Reading mutations in a minibinder for the chaperone FocC

The target is the chaperone protein FocC from Enterobacterales.

Target sequence: MRLGGNLPKDREALYWLNVKAIPSSENKDNTLQIAVNTRIKLIYRPEQLKDKSPEAVAGQLSWSRQGGKLRVNNPTPYYMNFQSVKIEGQEVRDATYVAPFSSADFALQEVKAGNAVSWIVINDFGGSGATQQGRLAG

Starting minibinder sequence: GKVRIEIEIEKDGEKLPIELEFDDDDDIARASIKAPDGREIKAEFKIDRDNRTITIRIEDDGDVIFVRFFFADDDDDDIFAFANGMMINFDDDQ

This is the structural model for those sequences.
């Protein structure tokens, strides 16, 4: 693996950073113990993409049903991390993210029939972007 | 006592494990690993107990991952770290 060396300049790239800190000291001496177990998405944004953001282009996502699953198509060069995805006001709990220039499928559970979809992407600061609205294709 | 830190960088299913160790009284741990092609990859784990942050820096041939995140410390012997997704910029070799 080589960090950063061959990243495309036309889209965001994704790395995962997994961190564990495991104390080995005895509990009896009351020393401060640091325990960490976390998995972090690291998203690299090339310079030519820094004038926009996922939340600015989140309205370009399109949605469809695919074999009992919800499909999103992302025609943008940005990763789209979902704060919320709803069909007819009902949350799609398994909606996580979609990569640049890619589609993703999410499981549907007890989602109402109907075609209204709304979604919120997470912005660059970890907050919620504006609510987007659309309709499922087909 | 000692703390073992396991850091793993993952890209497209490929994993790069790095292991560091420091004493509870230390603020910084450093390690180097050698890539199969002979490159040296350097890692630094820094804890700031006053601000309750952890900083991780990983450098591969001039390209840098830098992550800072908060951790919580409570009266239980468990110490929790809170991590936010972060935008990072790699330094290019250009």
């Amino acid at each position: 693996m080589r960090l950063g060396g061959n990243l495309p300049k036309d889209r965001e790239a994704l790395y995962w950073l997994n961190v564990k800190a495991i104390p080995s000291s005895e509990n009896k001496d009351n020393t401060l113990q640091i325990a960490v177990n976390t998995r972090i998405k690291l998203i690299y944004r090339p310079e030519q993409l820094k004038d926009k953001s996922p939340e600015a282009v989140a309205g370009q996502l399109s949605w469809s049903r695919q074999g009992g699953k919800l499909r999103v198509n992302n025609p943008t060069p940005y990763y789209m991390n979902f704060q919320s995805v709803k069909i007819e006001g009902q949350e799609v709990r398994d909606a996580t993210y979609v990569a640049p220039f890619s589609s993703a499928d999410f499981a549907l559970q007890e989602v109402k029939a109907g075609n209204a979809v709304s979604w919120i992407v997470i912005n660059d600061f970890g907050g919620s972007g504006a609510t987007q609205q659309g309709r499922l294709a087909g | 006592g000692k703390v073992r830190i396991e850091i793993e960088i993952e890209k497209d299913g490929e994993k790069l494990p790095i292991e560091l160790e420091f004493d509870d009284d230390d603020d910084i741990a450093r390690a180097s690993i050698k890539a199969p092609d002979g490159r040296e990859i350097k890692a630094e784990f820094k804890i700031d107990r006053d601000n309750r942050t952890i900083t991780i820096r990983i450098e591969d041939d001039g390209d840098v991952i830098f992550v800072r995140f908060f951790f919580a410390d409570d009266d239980d012997d468990d110490i929790f770290a809170f991590a936010n997704g972060m935008m990072i910029n790699f330094d290019d070799d250009q």

Nothing here was tested at the bench, so every structure and every effect on binding is a model's prediction.

What happens when the binder takes the mutations D24S and D77T? Both are loop positions, with D24 grazing target T31 and D77 grazing target Q33. Predicted affinity is essentially unchanged, and the starting design remains the parent sequence. Neither new residue keeps a consistent contact with the target, which suggests that these aspartates contribute little.

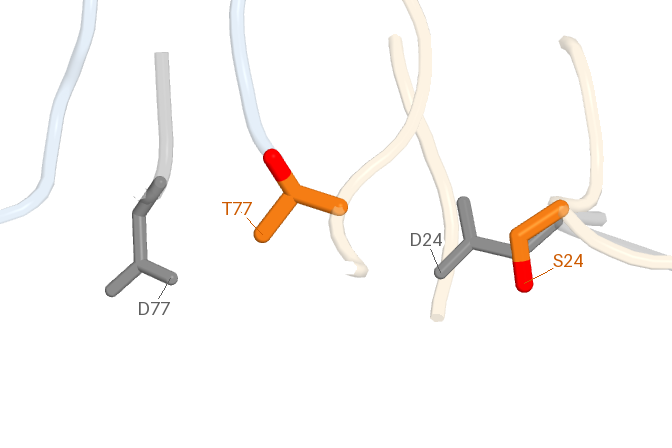
Binder mutations D24S and D77T, with old side chains in gray and new ones in orange; target residues are blue in these close-ups, but none is near enough to appear here. Throughout, dashed lines are the polar contacts of just the one model drawn; the text goes by what most predictions agree on, which may be fewer bonds.

How does V67L compare with the parent sequence? Binder V67, in strand 6, rests against target L17 and L42. The modelled interaction gets much weaker, and the mutation is dropped. The model cannot place this binder with confidence. Leucine is just as hydrophobic but is longer and branches farther from the backbone, so the site probably has strict limits on size and shape.

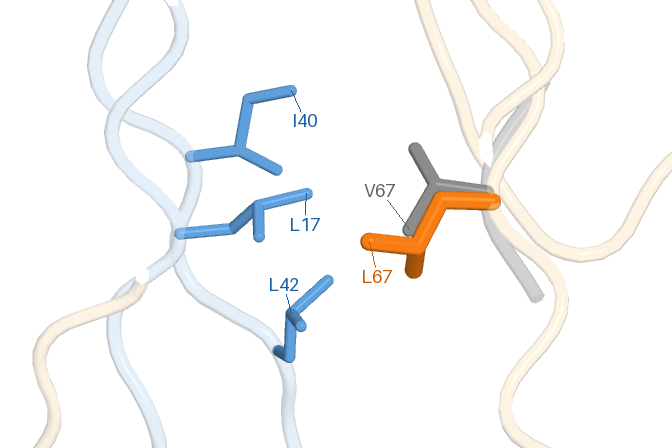
Binder mutation V67L, overlaid on the parent pose with target L17, I40 and L42.

What follows from combining I5D with F90Y? Binder I5, in strand 1, brushes target K20 and A21, while the loop residue F90 lies against target G4 and Y44. Predicted affinity decreases sharply, so neither is kept. The binder shifts: D5 still brushes the same residues, but Y90 only skims target K50. Despite some new contacts elsewhere, the backbone hydrogen bonds to target I22 and S24 disappear, as does binder D37's salt bridge with target R2. Either the charge or the hydroxyl could be unwelcome in nonpolar surroundings.

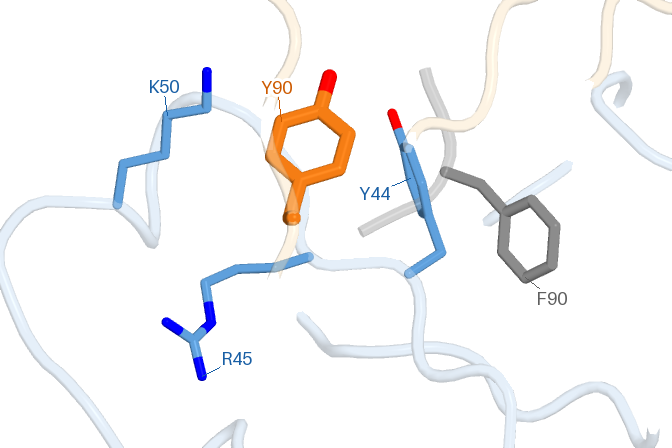
Binder mutation F90Y near target Y44, R45 and K50.

What do A81E and N84H do together? Both sit in a binder loop, where A81 touches target V36 and N84 has no regular partner. The pair is expected to help, and this design becomes the parent sequence. H84 now lies against target I122 and G126, E81 lightly touches target T38 and R39, and binder A83 loses contact with target I40. The histidine ring may cover extra surface, and the glutamate may suit the nearby positive charge, but neither is tested alone.

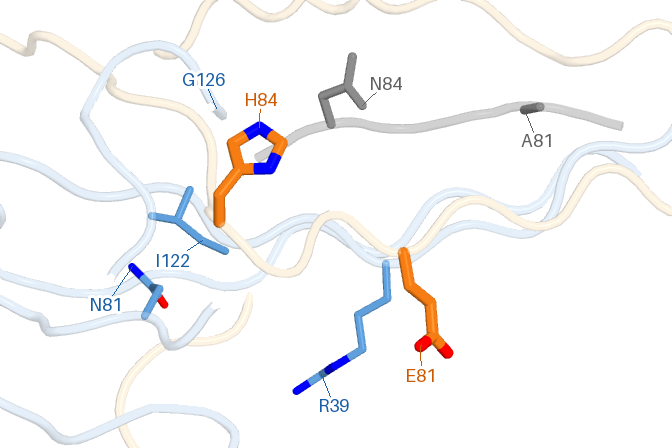
Binder mutations A81E and N84H with target R39, N81, I122 and G126.

How does a design with V67Y and F69Y fare? In the binder's strand 6, V67 meets target L17 and L42, and F69 meets target T38 and I40. The modelled interaction gets far weaker, and the parent sequence stays. In a shifted pose, Y67 retains only L42 and Y69 only I40. Crowding at position 67 would agree with the leucine result, though the hydroxyl added at 69 may also matter.

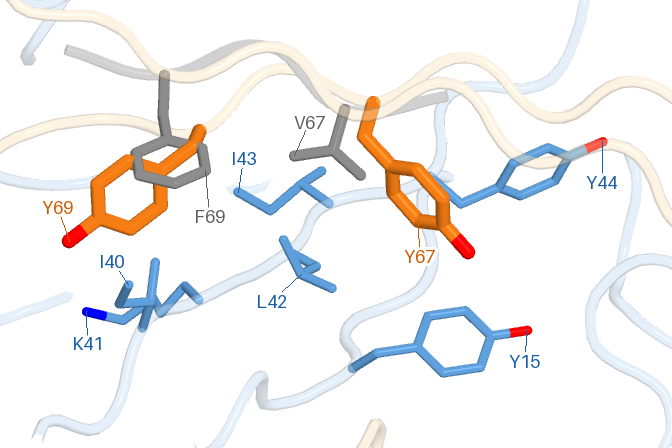
Binder mutations V67Y and F69Y among target Y15 and I40 through Y44.

What is the effect of E8T? Binder E8, in strand 1, pairs backbone to backbone with target N18 and makes a further hydrogen bond to it. Predicted affinity holds steady, and the mutation is not adopted. T8 preserves the pairing and also hydrogen-bonds to N18 through its backbone. The main chain seems to matter more here than the glutamate side chain.

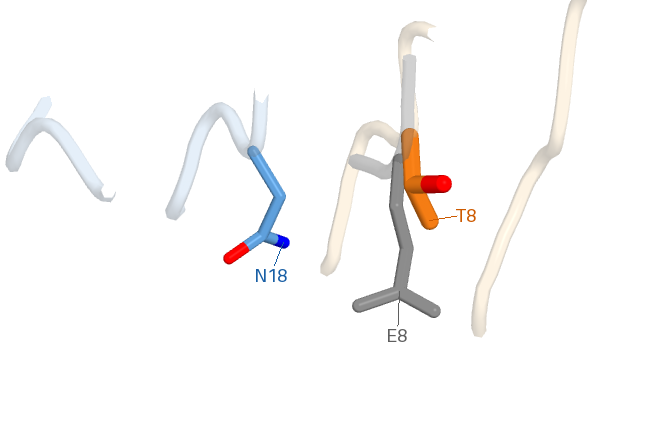
Binder mutation E8T beside target N18.

What comes of D24E? In the current parent sequence, this binder loop residue has no lasting contact with the target. The modelled interaction is about as strong as before, so D24 stays. The longer E24 hydrogen-bonds to target T31 and leans on target L32, while binder I88 gains contact with target I43. A hydrogen bond between flexible loops may offer little over one to water.

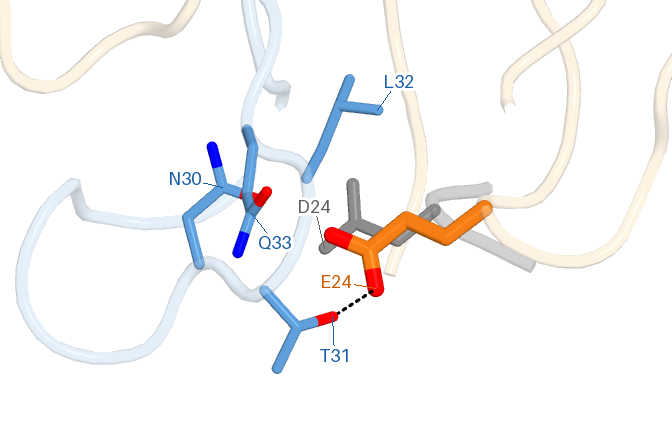
Binder mutation D24E with target N30, T31, L32 and Q33.

Where do R4E and I5M leave the design? In the binder's strand 1, R4 pairs with the backbone of target I22, and I5 grazes target K20 and A21. They are expected to hurt considerably and are discarded. E4 keeps the pairing and M5 settles against target V19 and A21, but the pose moves. Binder E10 gains a hydrogen bond to target N18, while binder E14, I47 and V67 lose their contacts with target M1, I34 and L17, respectively. Replacing the strand-favoring isoleucine may unsettle the sheet, although the charge reversal could also be responsible.

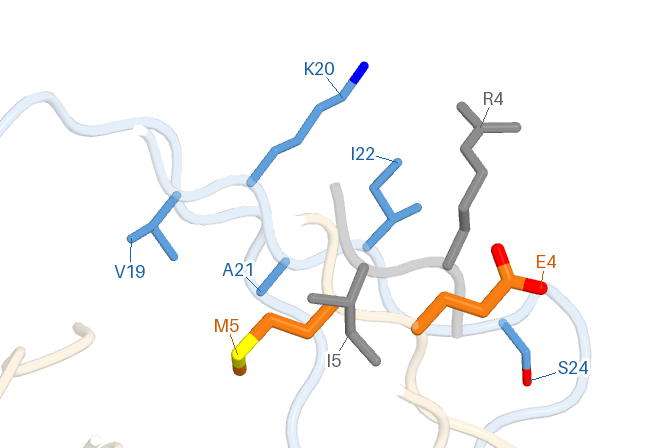
Binder mutations R4E and I5M along target V19, K20, A21, I22 and S24.

How do I88V and F90S affect the binder? Its I88 lies against target L42 and Y44 and pairs with the backbone of target I43, while its F90 touches target G4, L7, Y15 and Y44. Predicted affinity decreases, and the parent sequence stands. Neither smaller residue holds on to the target, and binder L16 loses target M1. Together they probably leave too little nonpolar bulk to anchor the binder's tail.

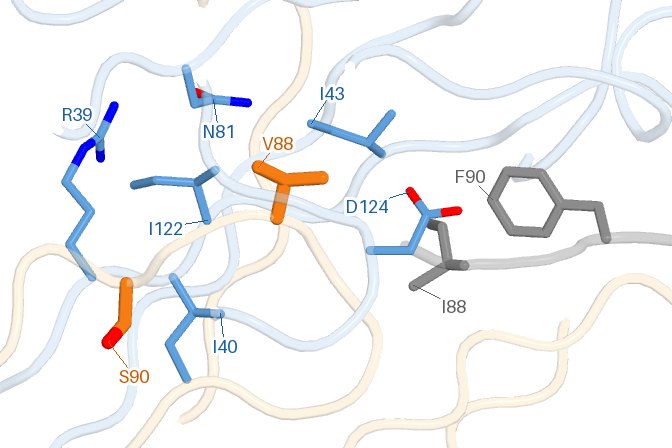
Binder mutations I88V and F90S, shown with target R39, I40, I43, N81, I122 and D124.

What about F80I with M86L? The backbone of binder F80 hydrogen-bonds to target T38, and binder M86 covers target I40 while pairing with the backbones of target K41 and I43. The modelled interaction gets weaker, so both are left behind. I80 instead touches target I34 and V36, and L86 only skims target I40, K41, L42 and D124. The backbone bonds are gone, as is binder L16's contact with target M1. One or both branched replacements may keep this loop from lying along the target strand.

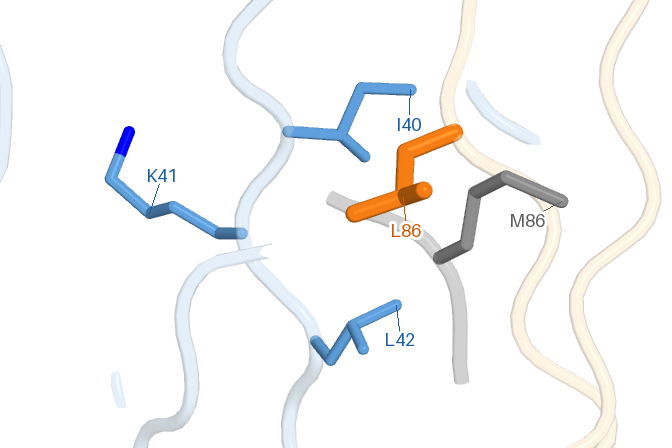
Binder mutation M86L beside target I40, K41 and L42.

What does V3L do? Binder V3, early in strand 1, makes light contact with target A21 through S24. It is expected neither to help nor to hurt and is not carried forward. L3 sits more firmly against target A21, I22 and P23, but binder F69 loses target T38. The gain and loss may offset each other.

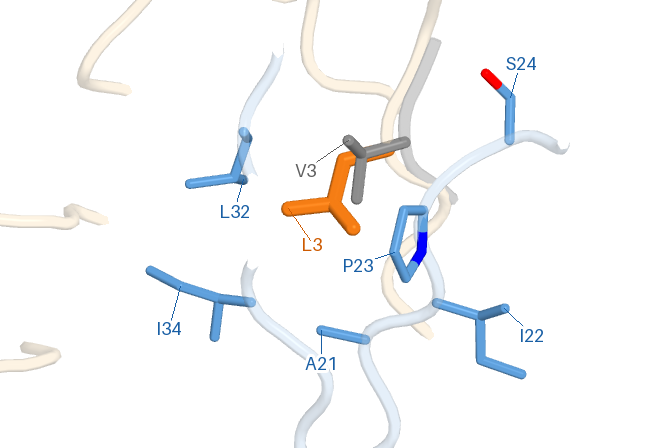
Binder mutation V3L with target A21 through S24, L32 and I34.

How does the combination of I58V and V67K perform? Binder I58, in strand 5, brushes target L3 and L17, and binder V67 sits against target L17 and L42. Predicted affinity decreases steeply, and the design is set aside. No reliable bound arrangement emerges. A long, charged lysine between leucines is a plausible cause, consistent with the other enlargements at 67, but I58V may contribute.

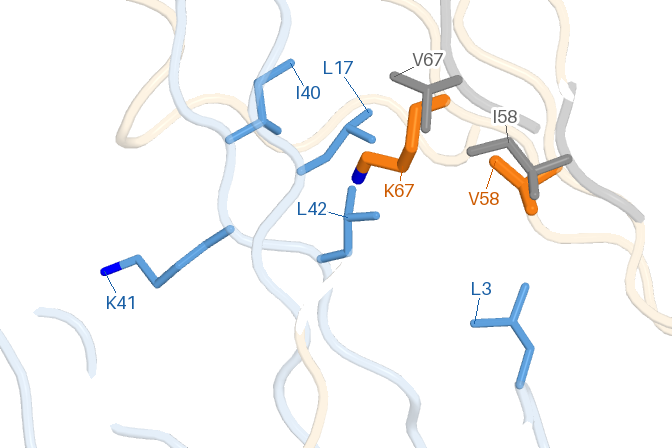
Binder mutations I58V and V67K, overlaid on the parent pose with target L3, L17, I40, K41 and L42.

What results from D60W and F82L? Binder D60, in strand 5, touches target L3 and hydrogen-bonds to its backbone, while the binder loop residue F82 rests on target I40. The pair is expected to hurt badly, and neither is retained. The binder's placement becomes uncertain. Tryptophan adds bulk and lacks aspartate's hydrogen-bond acceptors, while leucine offers less surface than phenylalanine, so either could explain the loss.

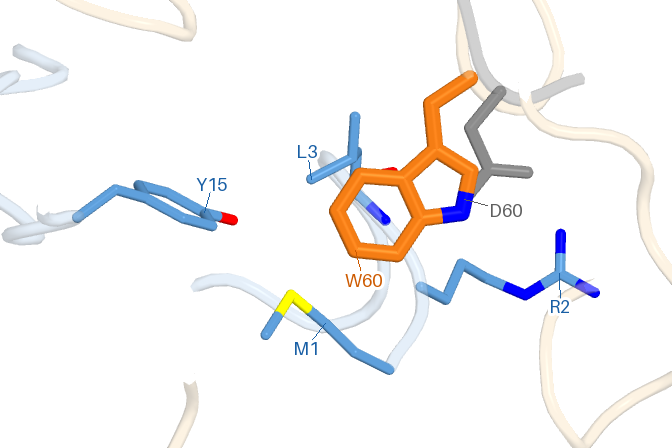
Binder mutation D60W, overlaid on the parent pose with target M1, R2, L3 and Y15.

How do K11V and N89M play out? Binder K11, in strand 1, lies against target Y15, and binder N89, in the tail, grazes target Y44 and K50. The modelled interaction gets much weaker, leaving the parent sequence in place. The model finds no convincing way to seat this design. Valine may be too short to cover the tyrosine ring as lysine does, though the methionine's role cannot be separated out.

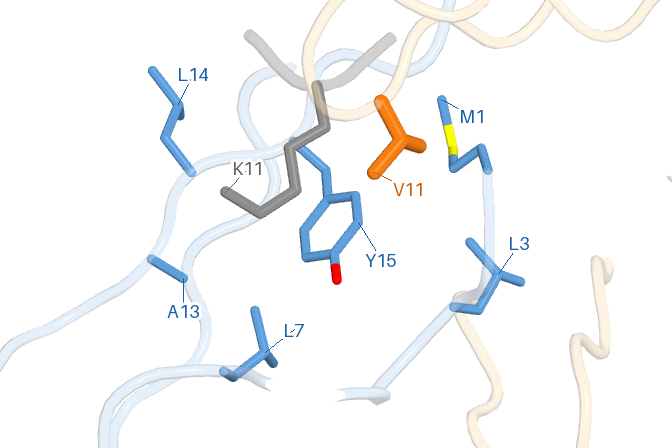
Binder mutation K11V, overlaid on the parent pose with target M1, L3, L7, A13, L14 and Y15.

What happens with L16Y and D75M? Binder L16, in strand 2, contacts target M1, whereas the binder loop residue D75 has no regular target partner. Predicted affinity decreases greatly, and both mutations are dropped. There is no trustworthy complex to inspect. Tyrosine might crowd the target's N-terminus, or methionine might alter the binder's own loop.

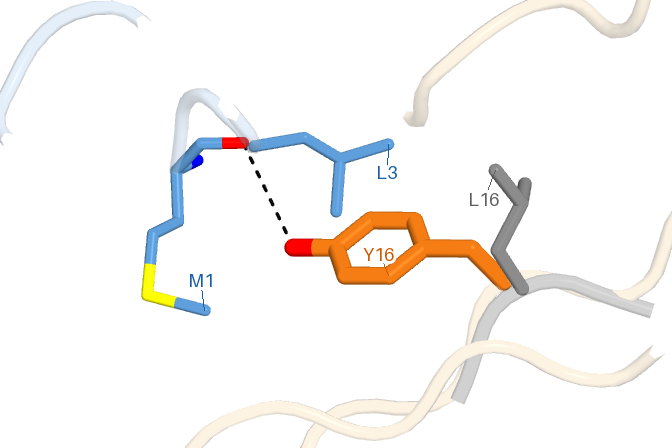
Binder mutation L16Y near target M1 and L3.

What difference does N89Q make? Binder N89 has only glancing contact with target Y44 and K50. Predicted affinity stays level, and N89 remains. Q89 finds no consistent partner, although binder D24 and M86 pick up contacts with target T31 and L42, respectively. An amide here appears to contribute little at either length.

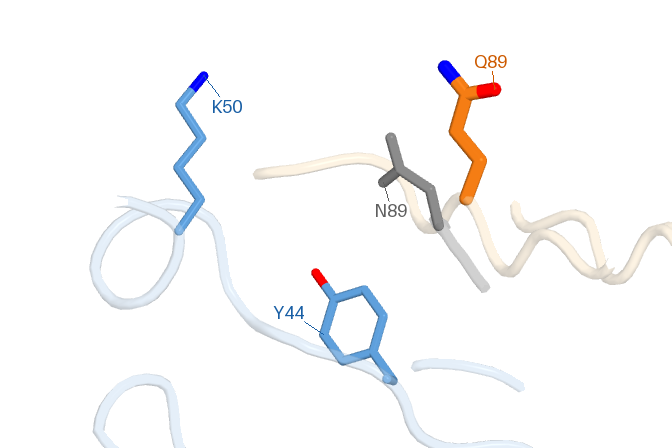
Binder mutation N89Q near target Y44 and K50.

How does E6I fare? Binder E6, in strand 1, pairs with the backbone of target K20. The modelled interaction is little changed, so the parent sequence is kept. I6 maintains the pairing, while binder L16 loses target M1. As at position 8, the backbone seems to do the work, here tolerating a hydrophobic side chain in place of a charged one.

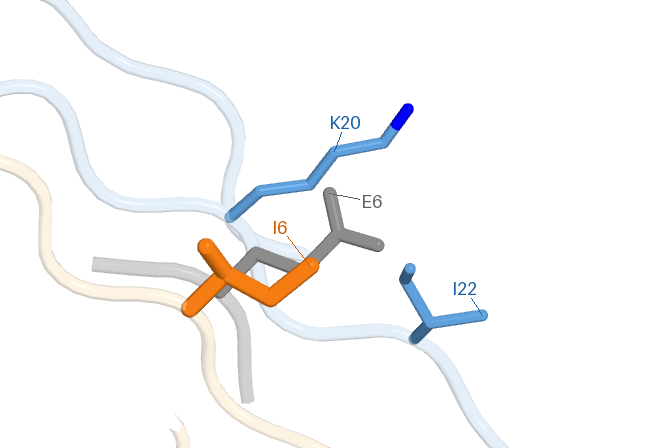
Binder mutation E6I beside target K20 and I22.

What do V3S and F90M bring? Binder V3 skims target A21 through S24, and binder F90 touches target G4, L7, Y15 and Y44. Together they are expected to make little difference, and neither is adopted. S3 brushes target I22 through S24, M90 retains both tyrosine contacts, and binder I7 gains target L17. Methionine may supply enough nonpolar surface to stand in for the ring, unless the two mutations compensate for each other.

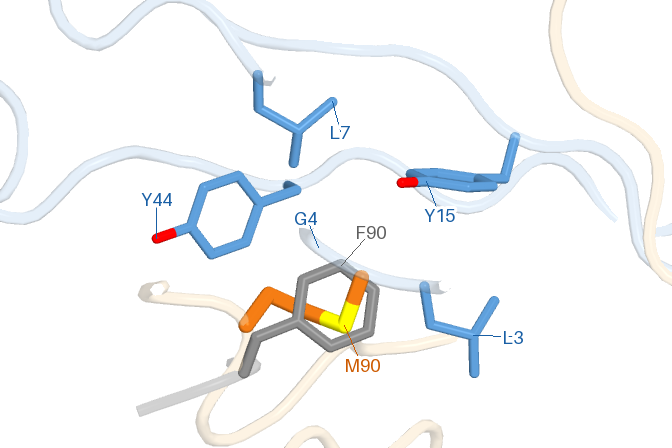
Binder mutation F90M with target L3, G4, L7, Y15 and Y44.

What is the effect of V3T? The binder's valine again starts in light contact with target A21 through S24. Predicted affinity increases, and this design becomes the parent sequence. T3 rests against target P23. Threonine keeps valine's strand-friendly branching while adding polarity, a combination that leucine and serine lack and that may suit this end of the strand. The contacts alone do not explain the gain, since leucine also reaches P23.

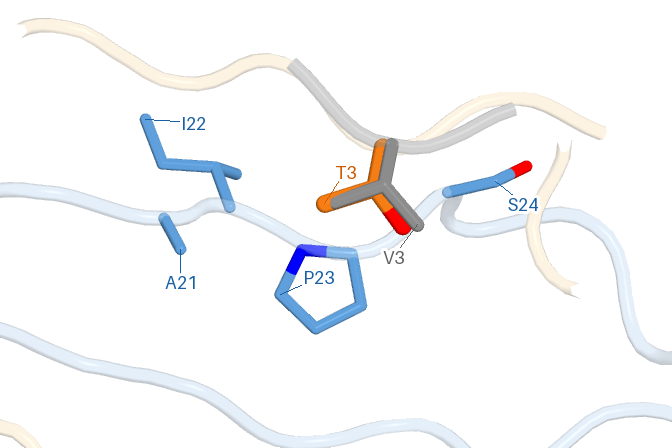
Binder mutation V3T with target A21, I22, P23 and S24.

That design is the best overall, carrying V3T, A81E and N84H. Its modelled interaction is much stronger than the starting design's, and its interface is predicted with confidence.

Final minibinder sequence: GKTRIEIEIEKDGEKLPIELEFDDDDDIARASIKAPDGREIKAEFKIDRDNRTITIRIEDDGDVIFVRFFFADDDDDDIFEFAHGMMINFDDDQ

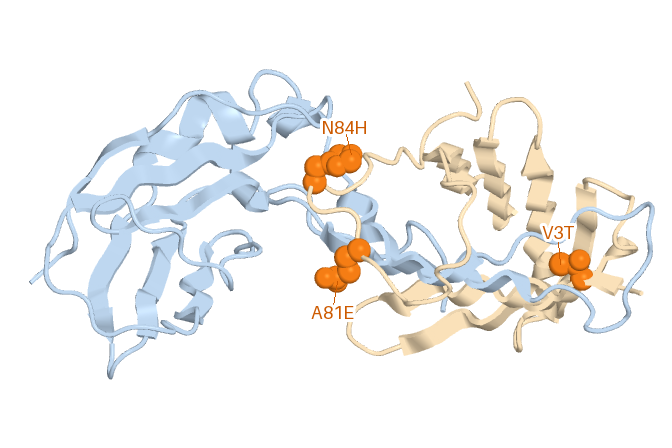
The whole final complex, with the target in pale blue, the binder in pale orange and the side chains that differ from the start as orange spheres.

The predictions favor a binder that pairs with two target strands. Binder positions 2, 4, 6, 8 and 10 bond to the backbones of target S24, I22, K20, N18 and W16, while binder F80, F82, M86 and I88 follow the target from T38 to I43. Side chains can vary at binder positions 6 and 8 with the pairing intact.

Between these strands, the predictions favor closely fitted hydrophobic residues. Binder position 67 does best with a small valine against target L17 and L42, with binder F69, F82 and M86 around target I40. Binder I88 and a sizeable nonpolar residue at 90, phenylalanine or perhaps methionine, cover target Y15 and Y44. Near the target's N-terminus, the best design keeps binder D60 bonded to the backbone of target L3 and binder D37 and D61 in salt bridges with target R2. It also keeps binder K11 against target Y15. The predicted gains come from threonine at binder position 3, beside target P23, and from the binder pair E81 and H84, beside target R39 and I122.

The clearest thing to avoid is a larger side chain at binder position 67. Designs that replace binder I5, shrink both 88 and 90, or put bulky aromatics at 16 or 60 are also predicted to bind more weakly, though each involves paired mutations. Extra contacts around binder position 24 bring no predicted benefit.